# Mutating a minibinder against a DUF2914 domain-containing protein

The target is a DUF2914 domain-containing protein from Gammaproteobacteria.

Target sequence: MKISLSRFILFTTMAWCLVNTPAHAQDGIWDRDHIARGILTSGIEDREPVDDLGTETVHPGNAEWRVYFFTQVLQQNDMEIAHLWFHGGELVAEVALPIGSENWRTYSSKVIRPQDSGDWRVLVVNSEQEMLLEYNFYVAGSE

Starting minibinder: MMMELFARFFRGFSANASPGKREKHKAGFESILRSMTAEEFLEAFLEEAKRDPEKGEVVLEFLREYLREQ

Here is the predicted structure of the unmutated complex.
């Protein structure tokens, strides 16, 4: 289809407004063949998450709080992955993570301050720009 | 910066990927697009598609499919 530049801009802008909703937590894509587990956790011990914070959690209060995103990655040993952290729709961290075998556990972390409540997202992307996991979660502010 | 992330995805993905890989590229673009304004997308897309029109056509097809699925 041939569309002039002006018509392309107008059509794209109008379509964008019609289908993109305000930011909400939503279920993301999860490639279960390549990501066996994706877990938001308060800590890592012996290369395993200590708990599962789920997709809705509450900031514990007056301290900086480090959370971890743990991934168990399958059959990506010929590539690298990254965890991309978003807060409020803005990219706030990109963590490159080497993959050492065809069944590899790895994680990244982010300090969440009390003022960093709201909507968060972690994307897991490999070095060929394939999205393997989108994990959306909400952090309620402390009272 | 979302425009920079878009540009890196645009330059890094394969235009001729297998169907399975293509769907993961599409999913990545969709997630990035949800964090962009229309103005950011148009500016970043037009700049990158000018340099690589074949990839530009693939990204437009991802956008058409995304809109149809909504």
């Amino acid at each position: 289809m041939k569309i002039s530049l002006s018509r392309f801009i107008l059509f794209t802008t109008m379509a964008w407004c019609l289908v993109n909703t305000p930011a909400h937590a939503q279920d993301g894509i999860w490639d279960r063949d390549h990501i066996a587990r994706g877990i938001l956790t308060s800590g890592i011990e012996d290369r395993e998450p200590v708990d599962d914070l789920g997709t809705e959690t509450v900031h514990p209060g007056n301290a900086e709080w480090r959370v971890y995103f743990f991934t168990q990655v399958l059959q990506q040993n010929d590539m690298e992955i990254a965890h991309l952290w978003f807060h409020g729709g803005e990219l706030v961290a990109e963590v490159a993570l080497p993959i050492g075998s065809e069944n590899w556990r790895t994680y990244s972390s982010k300090v969440i301050r009390p003022q960093d409540s709201g909507d968060w997202r972690v994307l897991v992307v490999n070095s060929e720009q394939e999205m393997l996991l989108e994990y959306n979660f909400y952090v309620a502010g402390s009272e | 910066m979302m425009m920079e992330l878009f540009a890196r995805f645009f330059r890094g993905f394969s235009a001729n990927a297998s169907p399975g890989k293509r769907e993961k590229h599409k999913a990545g673009f969709e997630s990035i697009l949800r964090s962009m304004t229309a103005e950011e997308f148009l500016e970043a897309f037009l700049e990158e598609a000018k340099r690589d029109p074949e990839k530009g056509e693939v990204v437009l097809e991802f956008l058409r499919e995304y809109l149809r699925e909504q």

All structures and binding outcomes here come from computation, and none has been measured.

## Candidate 1: R to Y at position 34

In binder helix 2, R34 lies against target Q26 and forms a salt bridge with E134, despite the nearby positive charge of target R121. For this variant, we'd expect much weaker binding than for the starting design, which remains the incumbent.

Y34 only grazes target N20, T21 and R121, and the binder shifts. The lost salt bridge probably matters more than any relief from charge repulsion.

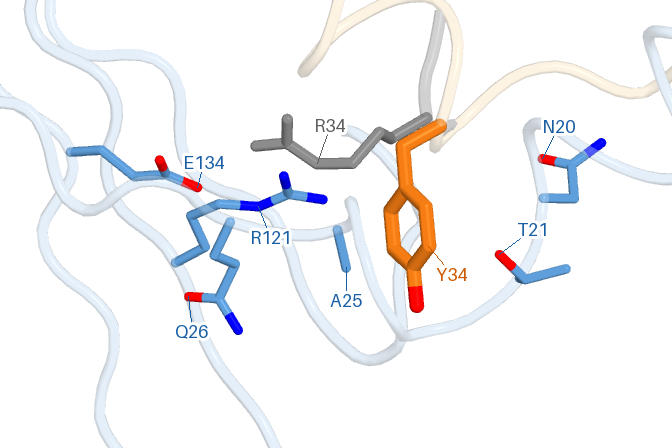
R to Y at position 34, with the old side chain gray, the new one orange and target residues, including Q26, R121 and E134, blue. Here and below, any dashes link polar atoms that lie close in one sampled model; the text follows the consensus of the predictions, so the two can differ.

## Candidate 2: F to I at position 9, L to N at position 33

Binder F9, in helix 1, rests on target V125 and Q129, while L33, in helix 2, meets target W16. Binding-wise, the variant is predicted to be severely impaired.

It cannot be placed reliably on the target, so its contacts are unknown. Shrinking one hydrophobic side chain and making another polar could each remove useful packing.

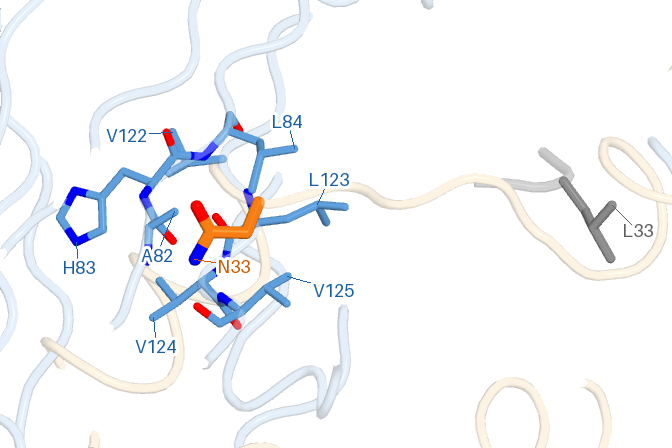
L to N at position 33, with the variant overlaid on the incumbent's pose and target residues including L84, L123 and V125 drawn.

## Candidate 3: L to F at position 46, L to W at position 60

Binder L46, in helix 3, touches target L5 and F8, and L60, in helix 4, also meets target F8. The variant may well bind about as tightly as the incumbent, according to the prediction, and is not kept.

F46 retains the same partners, and W60 reaches target I3 as well as F8. This hydrophobic patch seems to accommodate the larger rings without rewarding them.

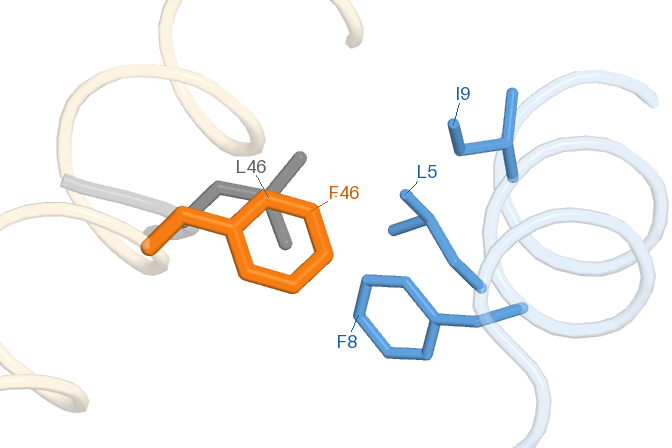
L to F at position 46, beside target L5, F8 and I9.

## Candidate 4: H to R at position 25, S to E at position 31

In binder helix 2, H25 hydrogen-bonds to the backbone of target E128 and leans on E130. Binder S31 hydrogen-bonds to target R121 and E134 and touches L123. The computed effect on binding is strongly unfavorable.

No dependable bound arrangement emerges. Glutamate might be repelled by target E134, or arginine might fit poorly at position 25, but the two effects cannot be separated.

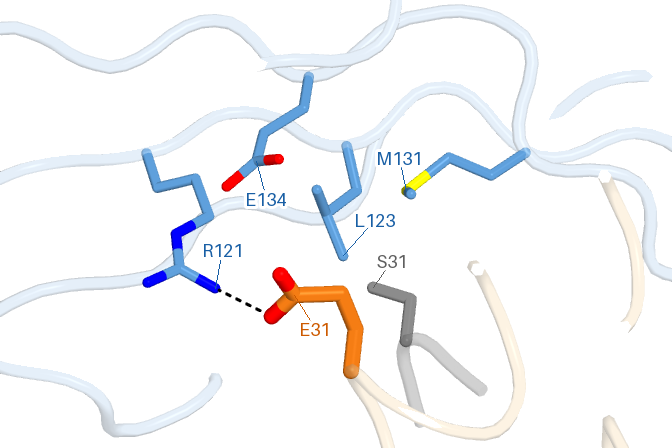
S to E at position 31, with target R121, L123, M131 and E134.

## Candidate 5: A to I at position 27, R to Q at position 34

In binder helix 2, A27 sits against target I29 and M131, and R34 pairs with target E134. The variant's modelled grip loosens sharply.

I27 keeps alanine's partners, but Q34 only brushes target N20 and Q26, and binder S31 and S35 lose some hydrogen bonding. As with tyrosine, the missing salt bridge is a likely cause, though isoleucine's bulk may contribute.

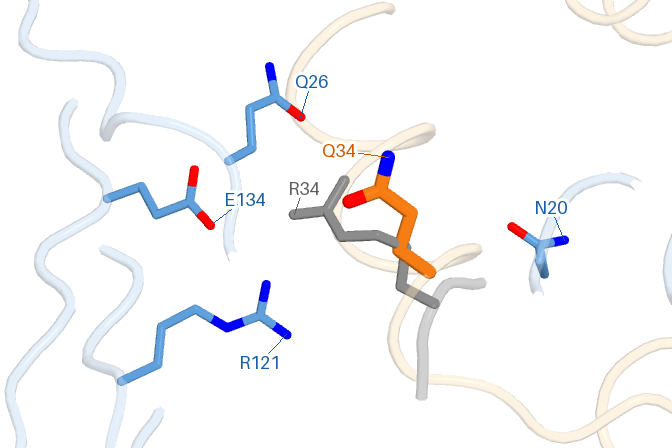
R to Q at position 34, with target N20, Q26, R121 and E134.

## Candidate 6: R to N at position 8, S to F at position 35

Binder R8, in helix 1, forms a salt bridge with target E94. In helix 2, S35 nestles against target F86 and G89, hydrogen-bonding to R121 and the G89 backbone. We'd expect this variant to bind far more weakly than the incumbent.

Its placement is too uncertain to assign contacts. Asparagine lacks the charge for the bridge, and a phenyl ring cannot replace serine's small hydroxyl, so either mutation could be responsible.

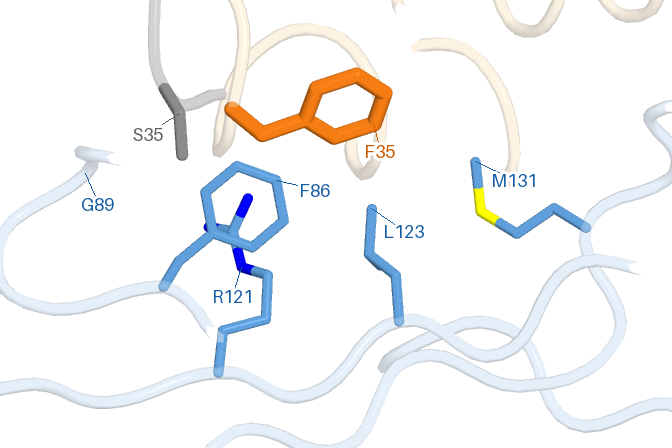
S to F at position 35, with target F86, G89 and R121 among the residues drawn.

## Candidate 7: L to V at position 33

Binder L33, in helix 2, lies against the ring of target W16. Predicted binding is greatly improved, and this variant becomes the incumbent.

V33 still meets target W16, while binder S31 gains contact with target M131 and loses its hydrogen bond to E134. A shorter hydrophobic side chain may let the helix seat better, but these modest changes do not explain so large a gain.

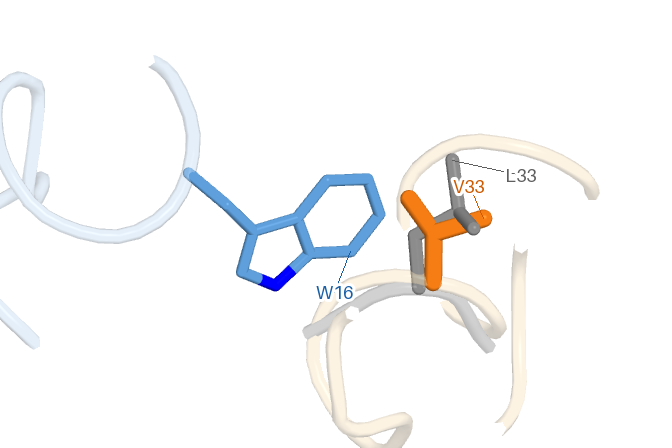
L to V at position 33, beside target W16.

## Candidate 8: F to H at position 41, L to M at position 46

In binder helix 3, F41 presses on target T12 and W16, while L46 now just skims target L5. By prediction, the variant may well bind much less tightly than the incumbent.

The binder shifts, bringing H41 to target F11 and A15 and M46 to target F8, while V33 loses target W16. The smaller, more polar histidine may undermine the packing around that tryptophan, although methionine could share the blame.

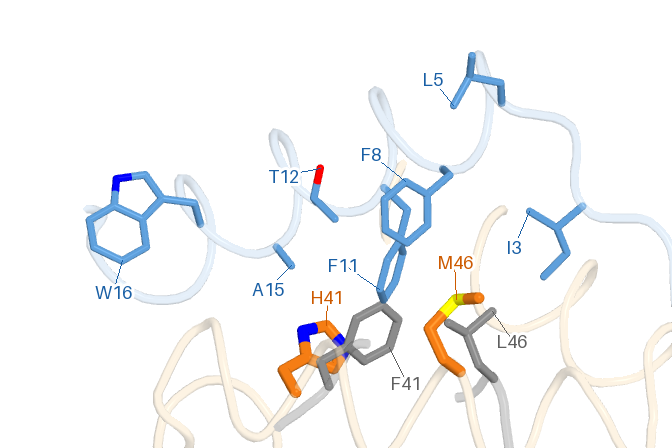
F to H at position 41 and L to M at position 46, with target residues including F8, F11, T12 and W16.

## Candidate 9: G to F at position 28

Binder G28, in helix 2, scarcely reaches target M131. The modelled effect on binding is unfavorable.

F28 lands on target V125 and Q129, which binder F9 gives up. The binder also shifts, and its S31 loses a hydrogen bond to target R121. The ring may be too bulky to fit without disturbing its neighbors.

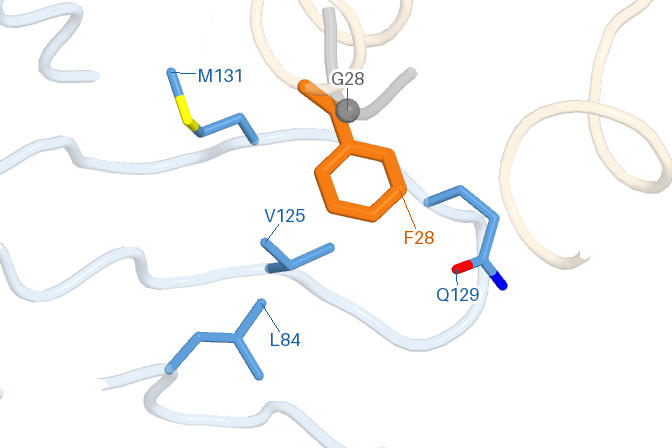
G to F at position 28, with target L84, V125, Q129 and M131.

## Candidate 10: L to F at position 67, Q to M at position 70

Binder L67, in helix 4, touches target A15, and the terminal Q70 touches target V19. The variant's predicted grip loosens considerably.

Neither new side chain holds a lasting contact, and binder H25 loses its interactions with target E128, Q129 and E130. Added hydrophobic surface apparently offers nothing when it fails to settle against the target helix.

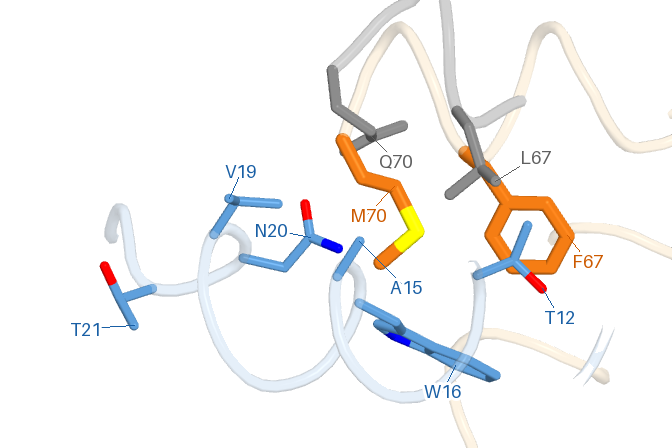
L to F at position 67 and Q to M at position 70, with target residues including A15, W16 and V19.

## Candidate 11: K to M at position 24

Binder K24, in helix 2, forms a salt bridge with target D31, lies along E130 and shares a backbone hydrogen bond with M131. For this variant, we'd expect binding to be much weaker than the incumbent's.

M24 keeps only the packing against target E130. Methionine has much of lysine's reach but no side-chain hydrogen-bond donor, which suggests that this acidic site needs a polar partner.

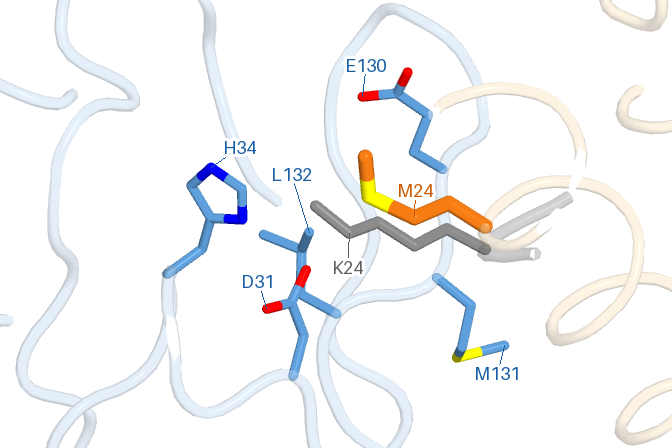
K to M at position 24, with target residues including D31, E130 and M131.

## Candidate 12: H to Q at position 25, V to L at position 33

In binder helix 2, H25 hydrogen-bonds to the target E128 backbone and touches Q129 and E130, while V33 meets target W16. Binding-wise, the variant is computed to be impaired.

Q25 makes only glancing contact with that loop, and L33 stays on target W16. Undoing the favorable valine mutation could account for the decline by itself, so glutamine's effect remains unclear.

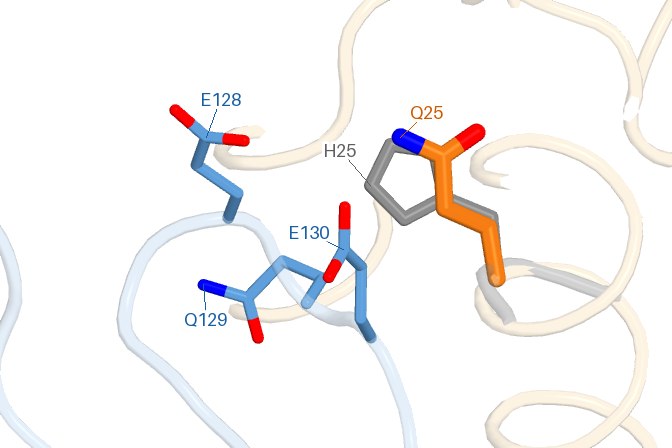
H to Q at position 25, beside target E128, Q129 and E130.

## Candidate 13: A to L at position 38, L to K at position 42

In binder helix 3, A38 fits against target T13 and W16, and L42 against target I9 and T12. Taken together, these mutations may well leave binding far weaker than the incumbent's, the prediction suggests.

The binder shifts, L38 hardly reaches target W16, and K42 finds no stable partner. Extra bulk at a close approach and a charge on a hydrophobic face could both spoil helix packing.

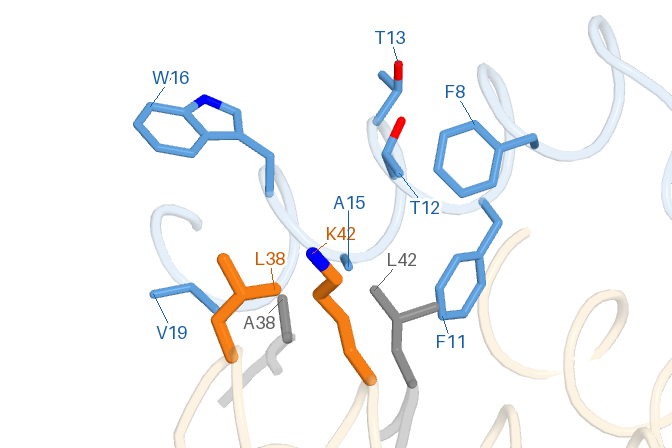
A to L at position 38 and L to K at position 42, with target residues including T12, T13 and W16.

## Candidate 14: L to M at position 46

Binder L46, in helix 3, has only marginal contact with target L5. The predicted effect on binding is unfavorable.

M46 makes no consistent contact, and so small a change offers little explanation. The penalty is milder than in candidate 8, suggesting that histidine at position 41 adds harm of its own there.

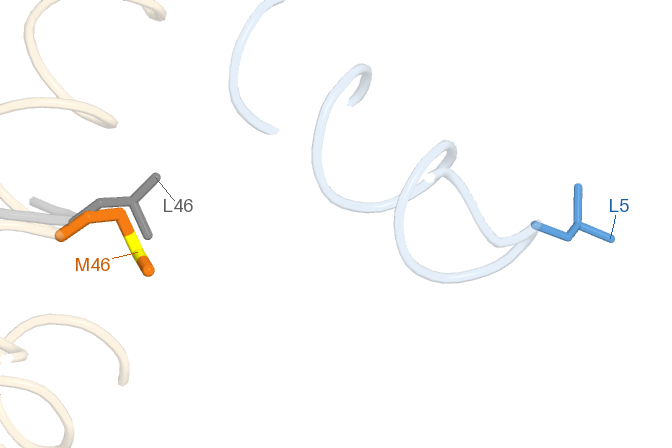
L to M at position 46, with target L5.

## Candidate 15: K to N at position 24, G to L at position 28

In binder helix 2, K24 engages target D31, E130 and the M131 backbone, while G28 only grazes target M131. The modelled grip tightens, and both mutations join V33 in the new incumbent.

N24 hydrogen-bonds to target D31 and E130 and preserves the backbone bond. L28 covers target V125, Q129 and M131, taking over the first two from binder F9. Asparagine plausibly supplies the polarity that methionine lacks, and leucine may fit more easily than phenylalanine. Neither mutation is tested alone, so the credit belongs to the pair.

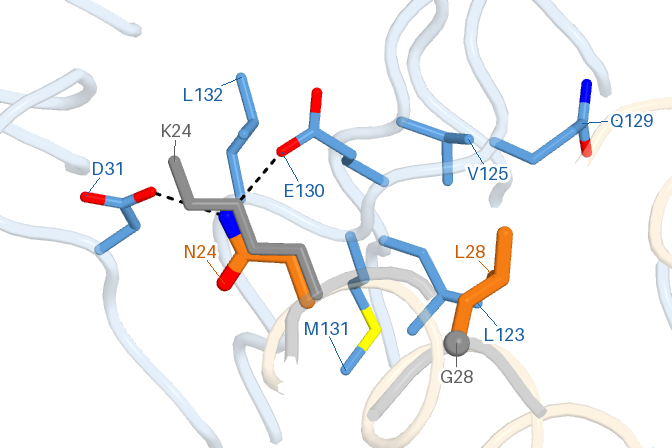
K to N at position 24 and G to L at position 28, with target residues including D31, V125, E130 and M131.

## Candidate 16: K to D at position 21

Binder K21, in helix 2, forms salt bridges with target E128 and E130. We'd expect this variant to bind far more weakly than the incumbent.

D21 puts a negative charge beside target E130, and binder N24 loses its hydrogen bonds to target D31 and E130. Repulsion probably replaces attraction and unsettles the neighboring polar network.

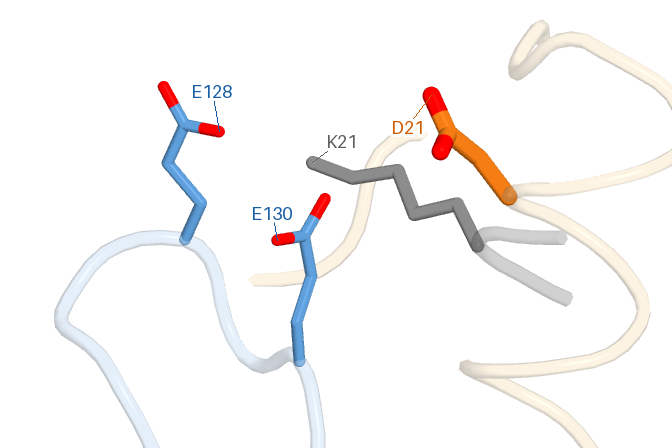
K to D at position 21, beside target E128 and E130.

## Candidate 17: F to V at position 45

Binder F45, in helix 3, rests against target F8. Binding-wise, the variant is predicted to be heavily impaired.

V45 still touches target F8, but binder H25, Y66 and Q70 lose interactions with target Q129, N20 and V19, respectively. The large ring may act as a brace that keeps distant parts of the interface aligned.

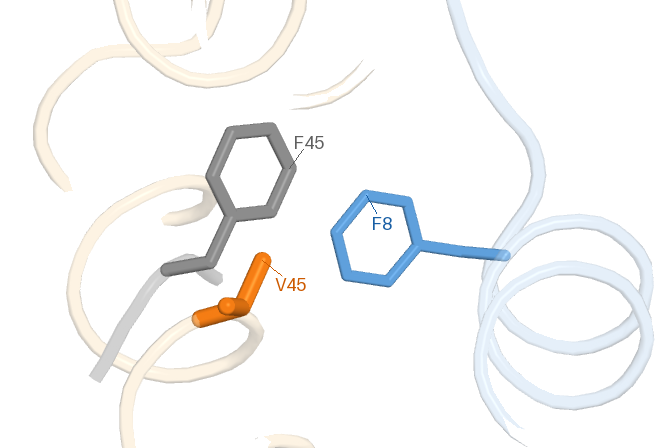
F to V at position 45, beside target F8.

## Candidate 18: E to Q at position 23

Binder E23, in helix 2, has no regular partner on the target. Taken alone, this mutation may well leave predicted binding about level with the incumbent's, and it is not adopted.

Q23 merely brushes target I29. The position seems peripheral enough that removing its charge matters little.

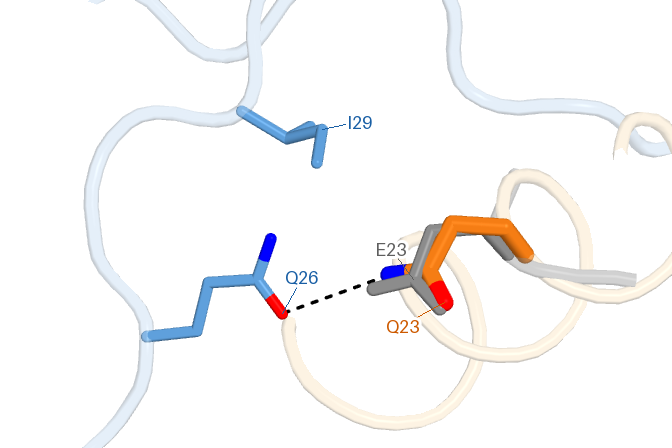
E to Q at position 23, with target Q26 and I29.

## The final incumbent and what the target favors

The best design is candidate 15, carrying K to N at position 24, G to L at position 28 and L to V at position 33. It is predicted to bind far better than the starting design, with a confidently modelled interface.

Final sequence: MMMELFARFFRGFSANASPGKRENHKALFESIVRSMTAEEFLEAFLEEAKRDPEKGEVVLEFLREYLREQ

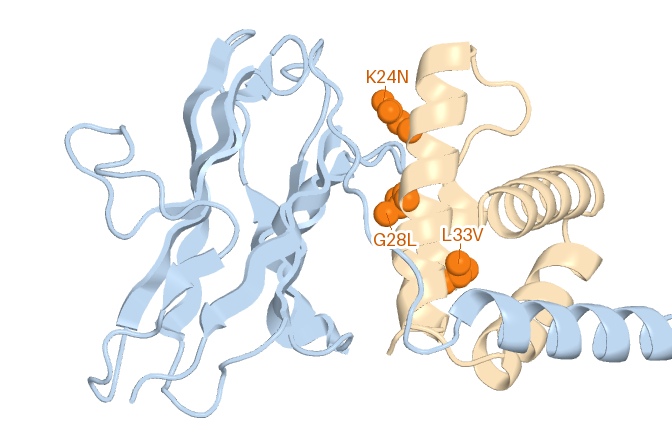
The final complex, with the target pale blue, the binder pale orange and side chains that differ from the start as orange spheres.

Along binder helix 2, the predictions favor polar partners for the target's acidic residues: K21 for target E128 and E130, a hydrogen-bond donor at position 24 for target D31, and R34 for target E134. N24 does well when paired with the medium-sized hydrophobic L28. Small hydrogen-bonding serines at positions 31 and 35 look worth keeping, as does binder R8, though that evidence comes only from paired mutations.

Against the target's N-terminal helix, the predictions favor hydrophobic side chains of matching size: valine at position 33, phenylalanine at 45 and probably 41, and leucine over methionine at 46. Paired mutations more tentatively support keeping binder A38, L42 and L67.

The predictions argue against a negative charge at position 21, a nonpolar side chain at 24, a bulky ring at 28, losing arginine at 34 and shrinking the side chain at 45.